Biochemist: The site on this GNAT-like C-terminal domain-containing protein from Actinopolymorpha pittospori mixes arginines with valines, aromatic rings and a strand. How does a 65-residue minibinder cover the greasy parts while accommodating all that charge?

The target sequence: MGAEMEWSRQVTGISGLDATWGMPRVFRGVTYRLGRLAFDRQRPRSGPPDHPILPLGHSGLNTHVPSDGGPLEPAACDNSFSTALEFFPNRFPEQVVAFGCHSWLMDEQLATYLPKTSNILRFQGRFETFTDREQADWAPLENLFHRRYEGKNVSTELLDELPQDSTLQRAIVRHLRGGGHWYNQTGWILI

The starting binder: MKKEYYASFRFDGDEYIIYFVEDDYGDLKFELYDEDGNDLMYQYVDSIDDYSKDDLIELFKEALR

The two are predicted to dock like this:
């Protein structure tokens, strides 16, 4: 499961229609690829009801980072956000007031291992990140290492098999080897 | 990853191609491409039969407007 799949699954549970036969997929909505980033019109959620991302009566866009889109170059991300601000208001009536992102790429623990100038930390730094989080060791394993995982504890044997050619790969493995976990976190940008 | 041609359609003078995709984790989606090969958008599904061909084409046409 990729980051955008997990994000979509997390944010589509808005009504009892998700519990009806064959209806959950219609509420997931189309995800638009706008350059390096992709967006859908589902309202971002970030934890309990007393932890709102968006003001009542306003709309936001869920931001996705497709794993097959190459580096998170700052200029490419700028381009995607700018394109989204032009694309959605011209096609849909709702006012867009925020970008949300729910992903392992938003995990604040990455700052312990990566340089401040890394593309990932620059991307993360665009958002105001909430501290609410959910364990998601599967996410970097599937998205960075392309290893299928179903939420199991990560064994030393598995870690010995993972490549460590990049700073990010080494960060993921080092943290897990030390008994730590990786998490999905939610961030938002007020427009 | 398995990716197979599903349908084509014309909209506003342009040609579009829909592929049915099963990724490496078994998740299923329809991906929409333009005739230049750009990946424009996608819709996750639980089964290839979640949409009739016509309903899927209309979904993407509305998304292209």
């Amino acid at each position: 499961m990729g980051a955008e799949m997990e994000w979509s699954r997390q944010v589509t549970g808005i009504s009892g229609l998700d519990a009806t036969w064959g209806m959950p997929r219609v509420f997931r909505g189309v995800t638009y690829r706008l350059g390096r980033l992709a967006f859908d019109r589902q309202r971002p959620r970030s934890g309990p009801p007393d932890h709102p991302i968006l003001p009542l009566g306003h709309s936001g866009l869920n931001t996705h980072v497709p794993s097959d889109g190459g580096p998170l170059e700052p200029a490419a991300c700028d381009n995607s956000f700018s394109t989204a601000l032009e694309f959605f208001p011209n096609r849909f009536p709702e006012q867009v007031v925020a970008f949300g992102c729910h992903s392992w790429l938003m995990d604040e623990q990455l700052a312990t291992y990566l340089p401040k100038t890394s593309n990932i930390l620059r991307f993360q730094g665009r958002f105001e990140t909430f501290t609410d989080r959910e364990q998601a060791d599967w996410a970097p394993l599937e998205n960075l290492f392309h290893r299928r995982y179903e939420g199991k504890n990560v064994s030393t044997e598995l870690l010995d098999e993972l490549p460590q050619d990049s700073t990010l790969q080494r960060a993921i493995v080092r943290h897990l080897r030390g008994g730590g976990h990786w998490y999905n976190q939610t961030g938002w940008i007020l427009i | 990853m398995k990716k197979e041609y599903y349908a084509s359609f014309r909209f506003d003078g342009d040609e579009y191609i829909i592929y049915f995709v099963e990724d490496d984790y078994g998740d299923l989606k329809f991906e929409l491409y333009d005739e230049d090969g750009n990946d424009l958008m996608y819709q996750y599904v639980d089964s290839i039969d979640d949409y009739s061909k016509d309903d899927l084409i209309e979904l993407f046409k509305e998304a292209l407007r």

Structural biologist: Every structure and binding effect here is a model's prediction, plausible but unmeasured. The binder's fourth strand pairs with the target through backbone hydrogen bonds, from Leu40 to target Arg33 and from Tyr42 to target Thr31. Binder Met41, Leu59 and Ala63 rest on target Val30, with Met41 and Ala63 also meeting Tyr32.

Biochemist: What does Tyr42Trp do on that strand?

Structural biologist: It is predicted to strengthen binding and becomes the running best. Tyrosine lies against target Thr31 alone, whereas tryptophan also reaches Arg33 and Ala38, keeping the backbone bond. The broader ring probably covers this surface better. Elsewhere, binder Gln43 and Asp46 gain hydrogen bonds to the target backbone and Asp50 meets target Val26, while Ala63 leaves Val30.

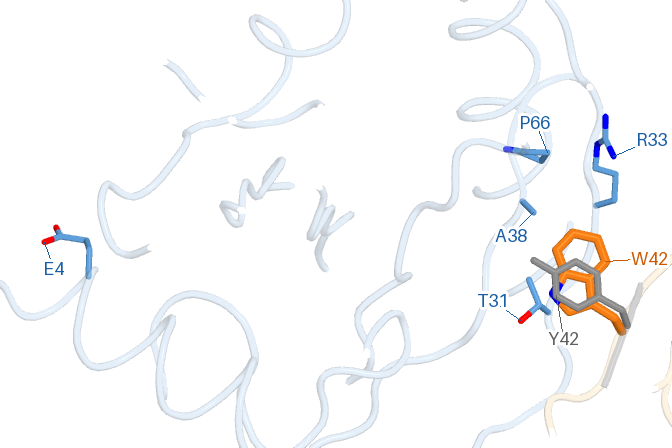
Tyr42Trp beside target Thr31, Arg33 and Ala38, with the old side chain gray, the new one orange and target residues blue. These views use one predicted model apiece and draw its polar contacts as dashes; the discussion ignores those that don't recur across predictions.

Biochemist: And Ala63Lys/Leu64Met, in the binder's helix?

Structural biologist: Predicted affinity is far lower, and the model finds no reliable placement for the binder. Ala63 sits against target Tyr32 and bonds through its backbone to Arg91, which Leu64 only grazes. A long, positive lysine may fit poorly there, though the edits cannot be separated.

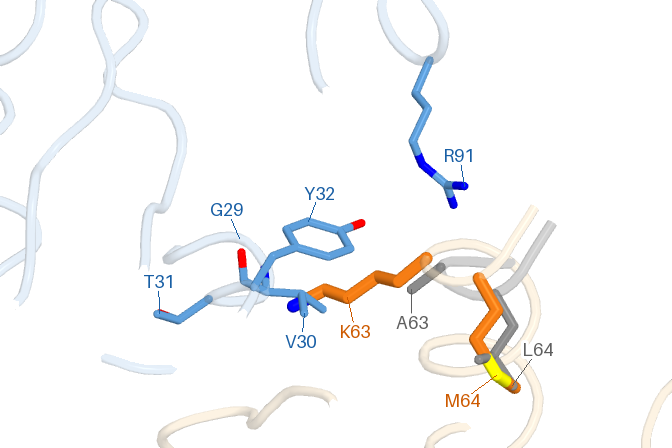
Ala63Lys/Leu64Met laid onto the earlier pose, near target Val30, Tyr32 and Arg91.

Biochemist: What about Ala63Trp alone?

Structural biologist: It is predicted to bind far worse, again without a trustworthy pose. Since a large uncharged residue also fails, the space beside target Tyr32 probably suits only something small.

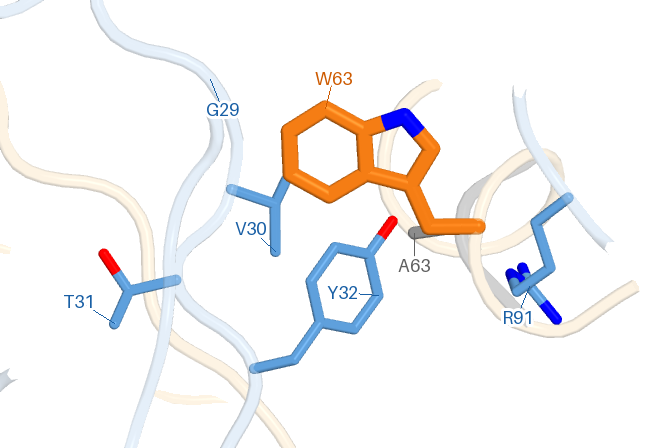
Ala63Trp laid onto the earlier pose, near target Val30, Tyr32 and Arg91.

Biochemist: How does Tyr25Leu fare in the binder's loop?

Structural biologist: Predicted binding is essentially unchanged, so the tyrosine stays. It lies against target Glu142 and Asn143, hydrogen bonding to the backbone of the first and to the second. Leucine merely brushes them and target Met1, so those bonds apparently contribute little.

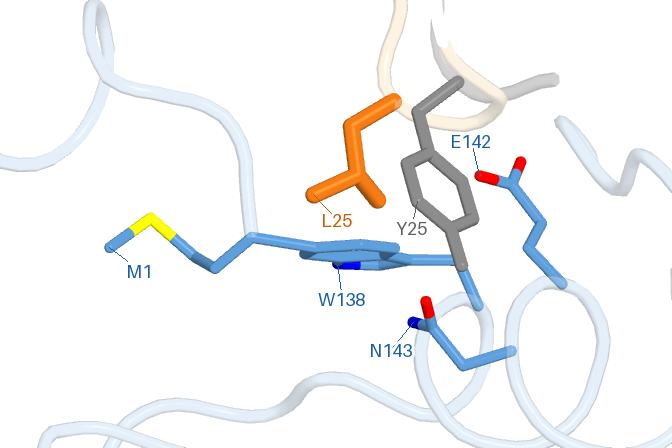
Tyr25Leu near target Met1, Glu142 and Asn143.

Biochemist: Suppose the next round makes Trp42Ala.

Structural biologist: That is computed to be unfavorable. Alanine keeps the backbone bond to target Thr31 but gives up the ring's contacts with Thr31, Arg33 and Ala38. The binder shifts, and its Gln43 loses the bond to the backbone of target Arg28. Strand pairing seems to need side-chain coverage as well.

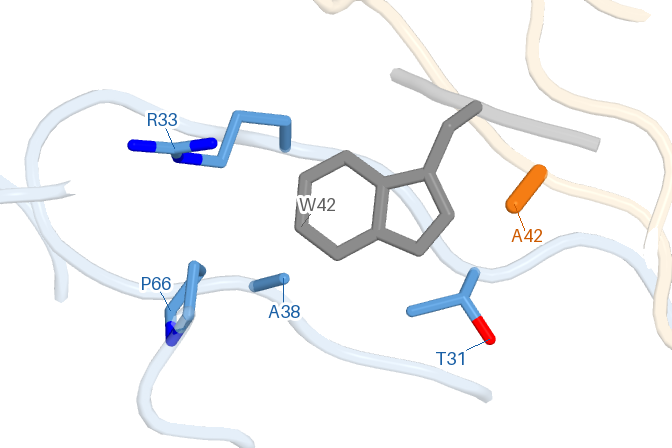
Trp42Ala beside target Thr31, Arg33 and Ala38.

Biochemist: What comes of Asp24Tyr/Tyr44Glu?

Structural biologist: The pair is superior by the score, and both edits join the running best. In the loop, Asp24 only skims target Glu142, His146 and Arg148, while Tyr24 settles against His146. On the strand, Glu44 keeps the tyrosine's contact with target Arg25 and adds salt bridges to Arg25 and Arg28, although binder Gln43 loses its bond to Arg28. An acid suits two neighboring arginines, but either edit could be responsible.

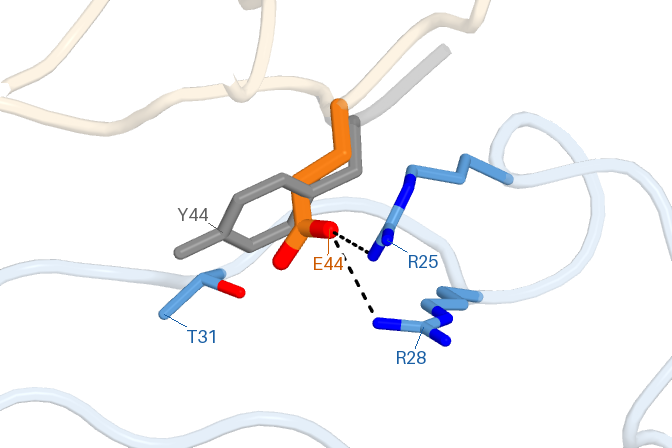
Tyr44Glu with target Arg25, Arg28 and Thr31.

Biochemist: Then Asp39Arg/Leu64Pro?

Structural biologist: Together they are predicted to weaken binding. Binder Asp39 forms a salt bridge with target Arg33 while lying near target Asp68; arginine reverses that, pairing with Asp68 but approaching Arg33. Pro64 trades a faint touch on target Arg91 for Leu34 and Phe87. The binder moves, making new contacts through Gln43 and Glu62, but Leu59, Ala63 and Arg65 lose theirs with target Val30, Tyr32 and Arg91. Proline may disturb the helix end, though the charge reversal could also matter.

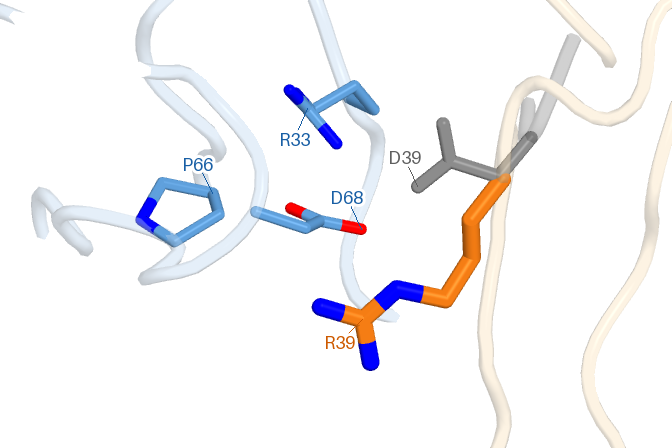
Asp39Arg near target Arg33, Pro66 and Asp68.

Biochemist: And Asp39Asn by itself?

Structural biologist: The computed effect is negligible, and Asp39 is retained. Asparagine hardly reaches target Arg33, losing the salt bridge, but also removes the like charge near target Asp68. Those effects may cancel.

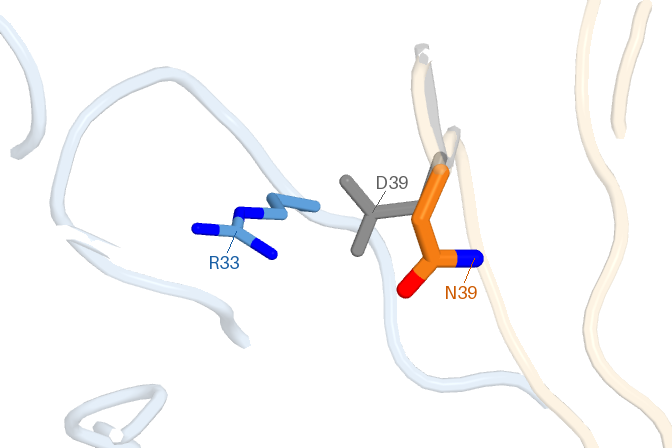
Asp39Asn beside target Arg33.

Biochemist: What happens with Tyr24Asn?

Structural biologist: It is about level by the score, so Tyr24 remains. Asparagine rests on target Glu142 instead of His146, and binder Arg65 loses its backbone bond to target Arg91. The ring looks dispensable, which hints that Glu44 supplied the earlier gain, without proving it.

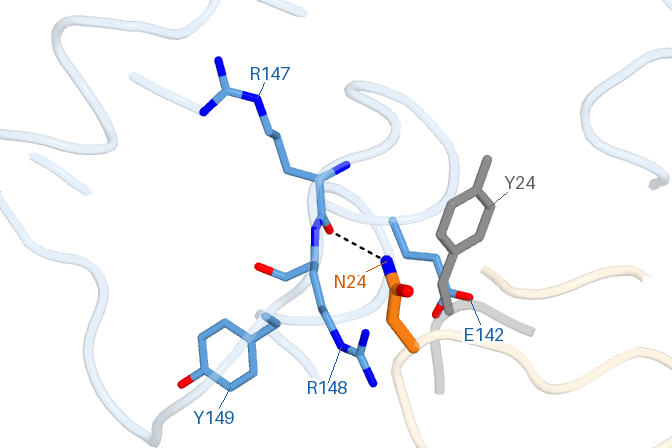
Tyr24Asn near target Glu142, Arg148 and Tyr149, with the old binder laid onto the new pose.

Biochemist: How about Tyr24Ser/Met41Arg?

Structural biologist: This variant is predicted to bind much worse, and no dependable complex emerges. It replaces both the ring on target His146 and the methionine covering target Val30 and Tyr32. Since position 24 tolerates asparagine, I suspect the charge introduced on that hydrophobic patch.

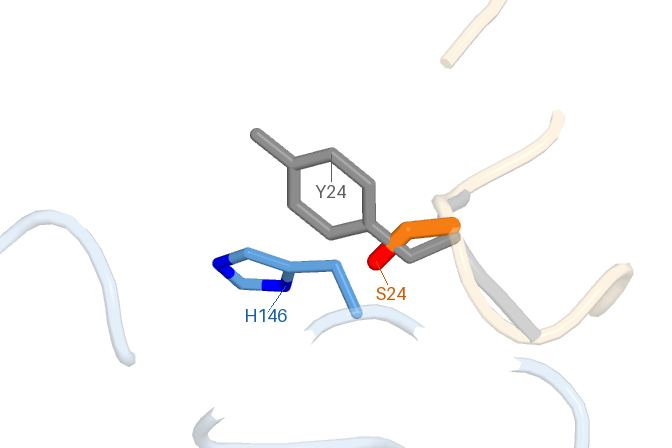
Tyr24Ser laid onto the earlier pose, beside target His146.

Biochemist: What does Asp39Ser give?

Structural biologist: Predicted affinity is about the same, leaving the running best in place. Serine still contacts target Arg33, with a hydrogen bond replacing the salt bridge. As with asparagine, the negative charge appears optional.

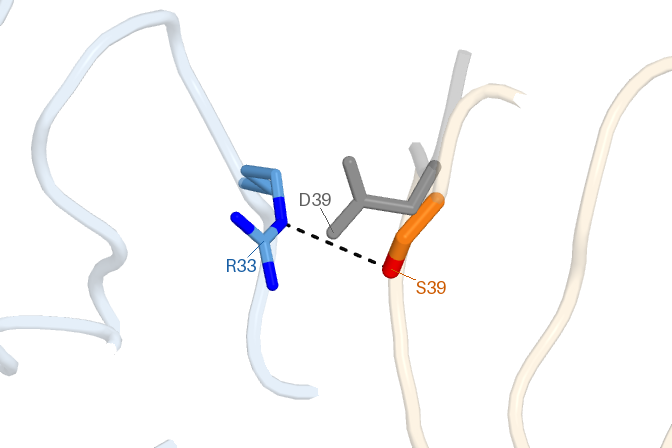
Asp39Ser beside target Arg33.

Biochemist: And Leu40Glu/Met41Asp, side by side on the strand?

Structural biologist: They are computed to be highly unfavorable, and the binder's placement becomes uncertain. Leu40 supplies a backbone bond to target Arg33, and Met41 covers Val30 and Tyr32. Aspartate is short, costly to strip of water and a poor strand former, so it probably suits that patch badly. Glu40 may share the blame.

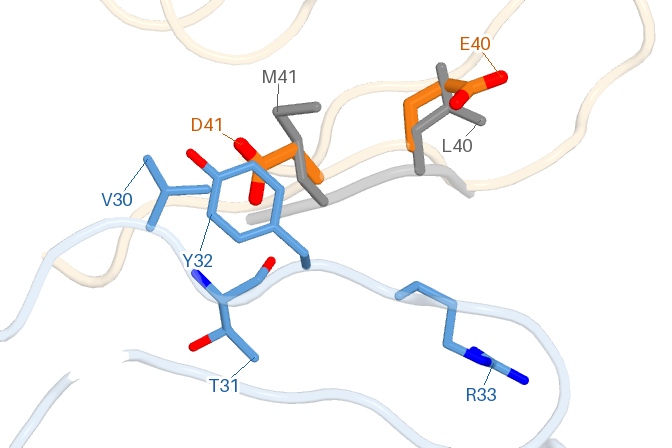
Leu40Glu/Met41Asp laid onto the earlier pose, along target Val30, Thr31, Tyr32 and Arg33.

Biochemist: Where does Tyr25Trp/Arg65Tyr land?

Structural biologist: It is inferior by the score. Trp25 stays against target Glu142 but loses the hydrogen bond to its backbone, and Tyr65 scarcely meets target Arg91, where Arg65 has a backbone bond. Earlier variants shed each bond without evident cost, so these contacts do not explain the decline well.

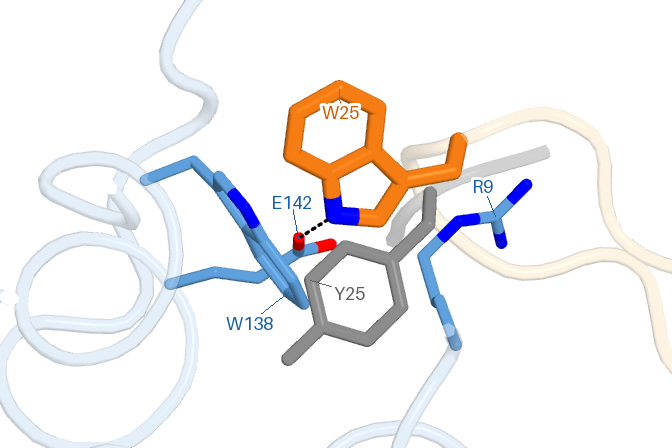
Tyr25Trp near target Arg9, Trp138 and Glu142, with the old binder laid onto the new pose.

Biochemist: What follows from Trp42Leu/Arg65Glu?

Structural biologist: Predicted affinity is lower, and the pose shifts. Leucine keeps the backbone bond and contact with target Thr31 but falls short of Arg33 and Ala38. Glu65 preserves the backbone bond to target Arg91. Reduced coverage at 42 would fit the alanine result, although the terminal charge changes too.

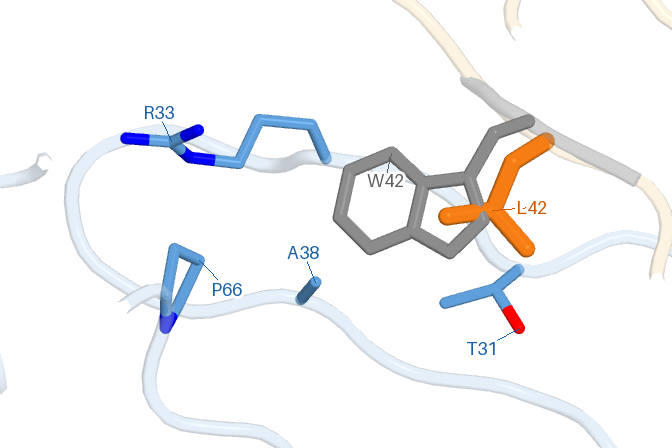
Trp42Leu beside target Thr31, Arg33 and Ala38.

Biochemist: And Trp42Tyr/Val45Glu?

Structural biologist: That combination is predicted to weaken binding sharply. Tyrosine again covers only target Thr31. Binder Val45 lightly touches target Arg25 and Val26, while Glu45 finds no lasting partner. As the binder shifts, its Phe60 meets target Val30, but Asp27 and Glu44 both lose their salt bridges to target Arg25. Undoing the tryptophan plausibly costs something, and Glu45 may add to it.

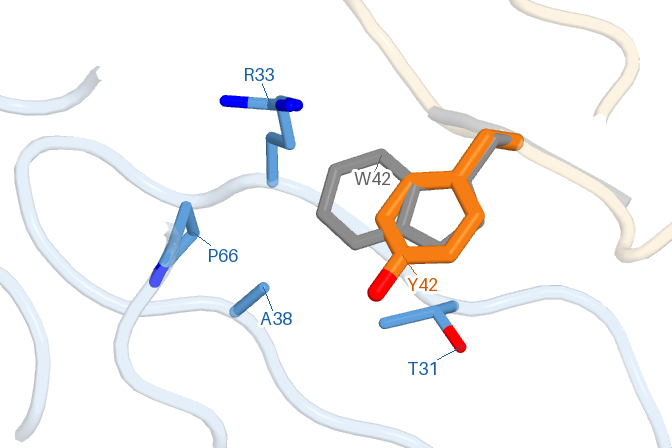
Trp42Tyr beside target Thr31, Arg33 and Ala38.

Biochemist: How does Asp46Ser/Arg65Glu compare?

Structural biologist: It is predicted to bind worse than the running best. Binder Asp46 lies against target Arg25, forming a salt bridge and a hydrogen bond to its backbone; serine keeps none of this. The pose moves and binder Tyr51 leaves target Val26. Glu65 retains the backbone bond to target Arg91, but it appears in two weaker variants, so I cannot single out Ser46.

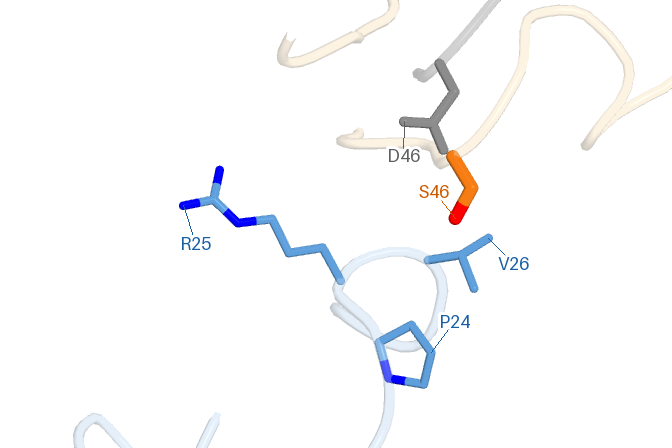
Asp46Ser near target Pro24, Arg25 and Val26.

Biochemist: What about Asp23Glu/Tyr25Arg?

Structural biologist: This is computed to be favorable, and both edits enter the running best. Position 23 has no persistent target contact with either acid. The binder's new Arg25 gives up the tyrosine's hydrogen bond but lies against target Trp138 as well as Glu142. Arginine suits an aromatic ring beside an acid, so it is the likelier contributor, though no salt bridge appears there and it is never tested alone. Meanwhile, binder Asp46 loses its salt bridge to the target's Arg25.

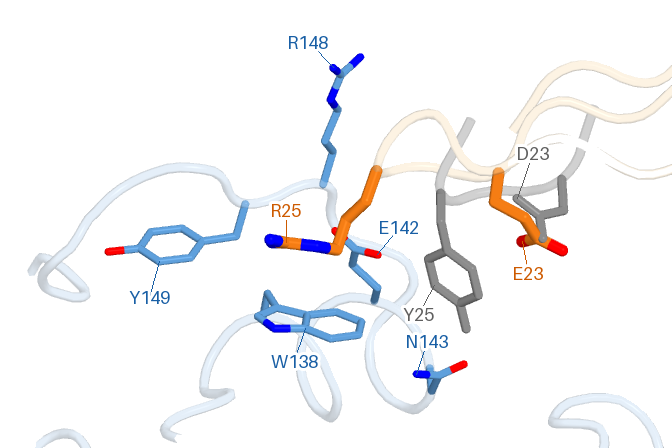
Asp23Glu/Tyr25Arg with target Trp138, Glu142, Asn143, Arg148 and Tyr149.

Biochemist: And Asp27Thr/Tyr51Met?

Structural biologist: The pair is far inferior by the score. Binder Asp27 forms a salt bridge with target Arg25 and Tyr51 rests on target Val26; neither replacement holds a contact. The binder shifts, its Asp46 and Asp50 also leaving those target residues, and new contacts through Trp42, Gln43 and Ala63 evidently fail to compensate. This end of the interface seems to hold as a unit, but the individual costs are unknown.

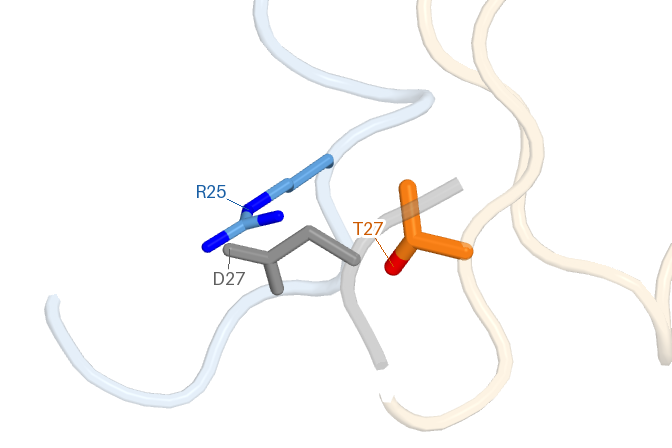
Asp27Thr beside target Arg25.

Biochemist: Which design is best overall?

Structural biologist: The one carrying Asp23Glu/Asp24Tyr/Tyr25Arg/Tyr42Trp/Tyr44Glu. It is predicted to bind far better than the start, with a confidently modelled interface.

Its sequence: MKKEYYASFRFDGDEYIIYFVEEYRGDLKFELYDEDGNDLMWQEVDSIDDYSKDDLIELFKEALR

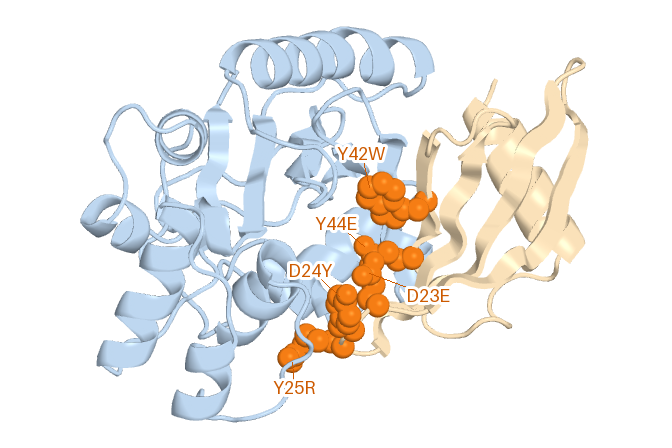
The whole final complex, with the target pale blue, the binder pale orange and the side chains that differ from the start as orange spheres.

Biochemist: So what does this target want from a binder?

Structural biologist: The predictions favor a strand that pairs with target Thr31 and Arg33 through binder positions 42 and 40, with tryptophan at 42 for broad coverage. Target Val30 and Tyr32 appear to want hydrophobic partners, here Met41, Leu59 and a small Ala63. Around target Arg25 and Arg28, the favored designs place acids at binder positions 27, 44 and 46, with Asp50 and Tyr51 on target Val26. Arginine at binder position 25 seems to suit target Trp138 and Glu142. These last preferences come from paired edits and are less certain. Position 24 accepts tyrosine or asparagine, and 39 accepts aspartate, asparagine or serine.

The predictions argue most directly against bulk at 63 and a smaller side chain at 42. More tentatively, they disfavor charge at 41, proline at 64, and removing the binder's contacts with target Arg25 and Val26.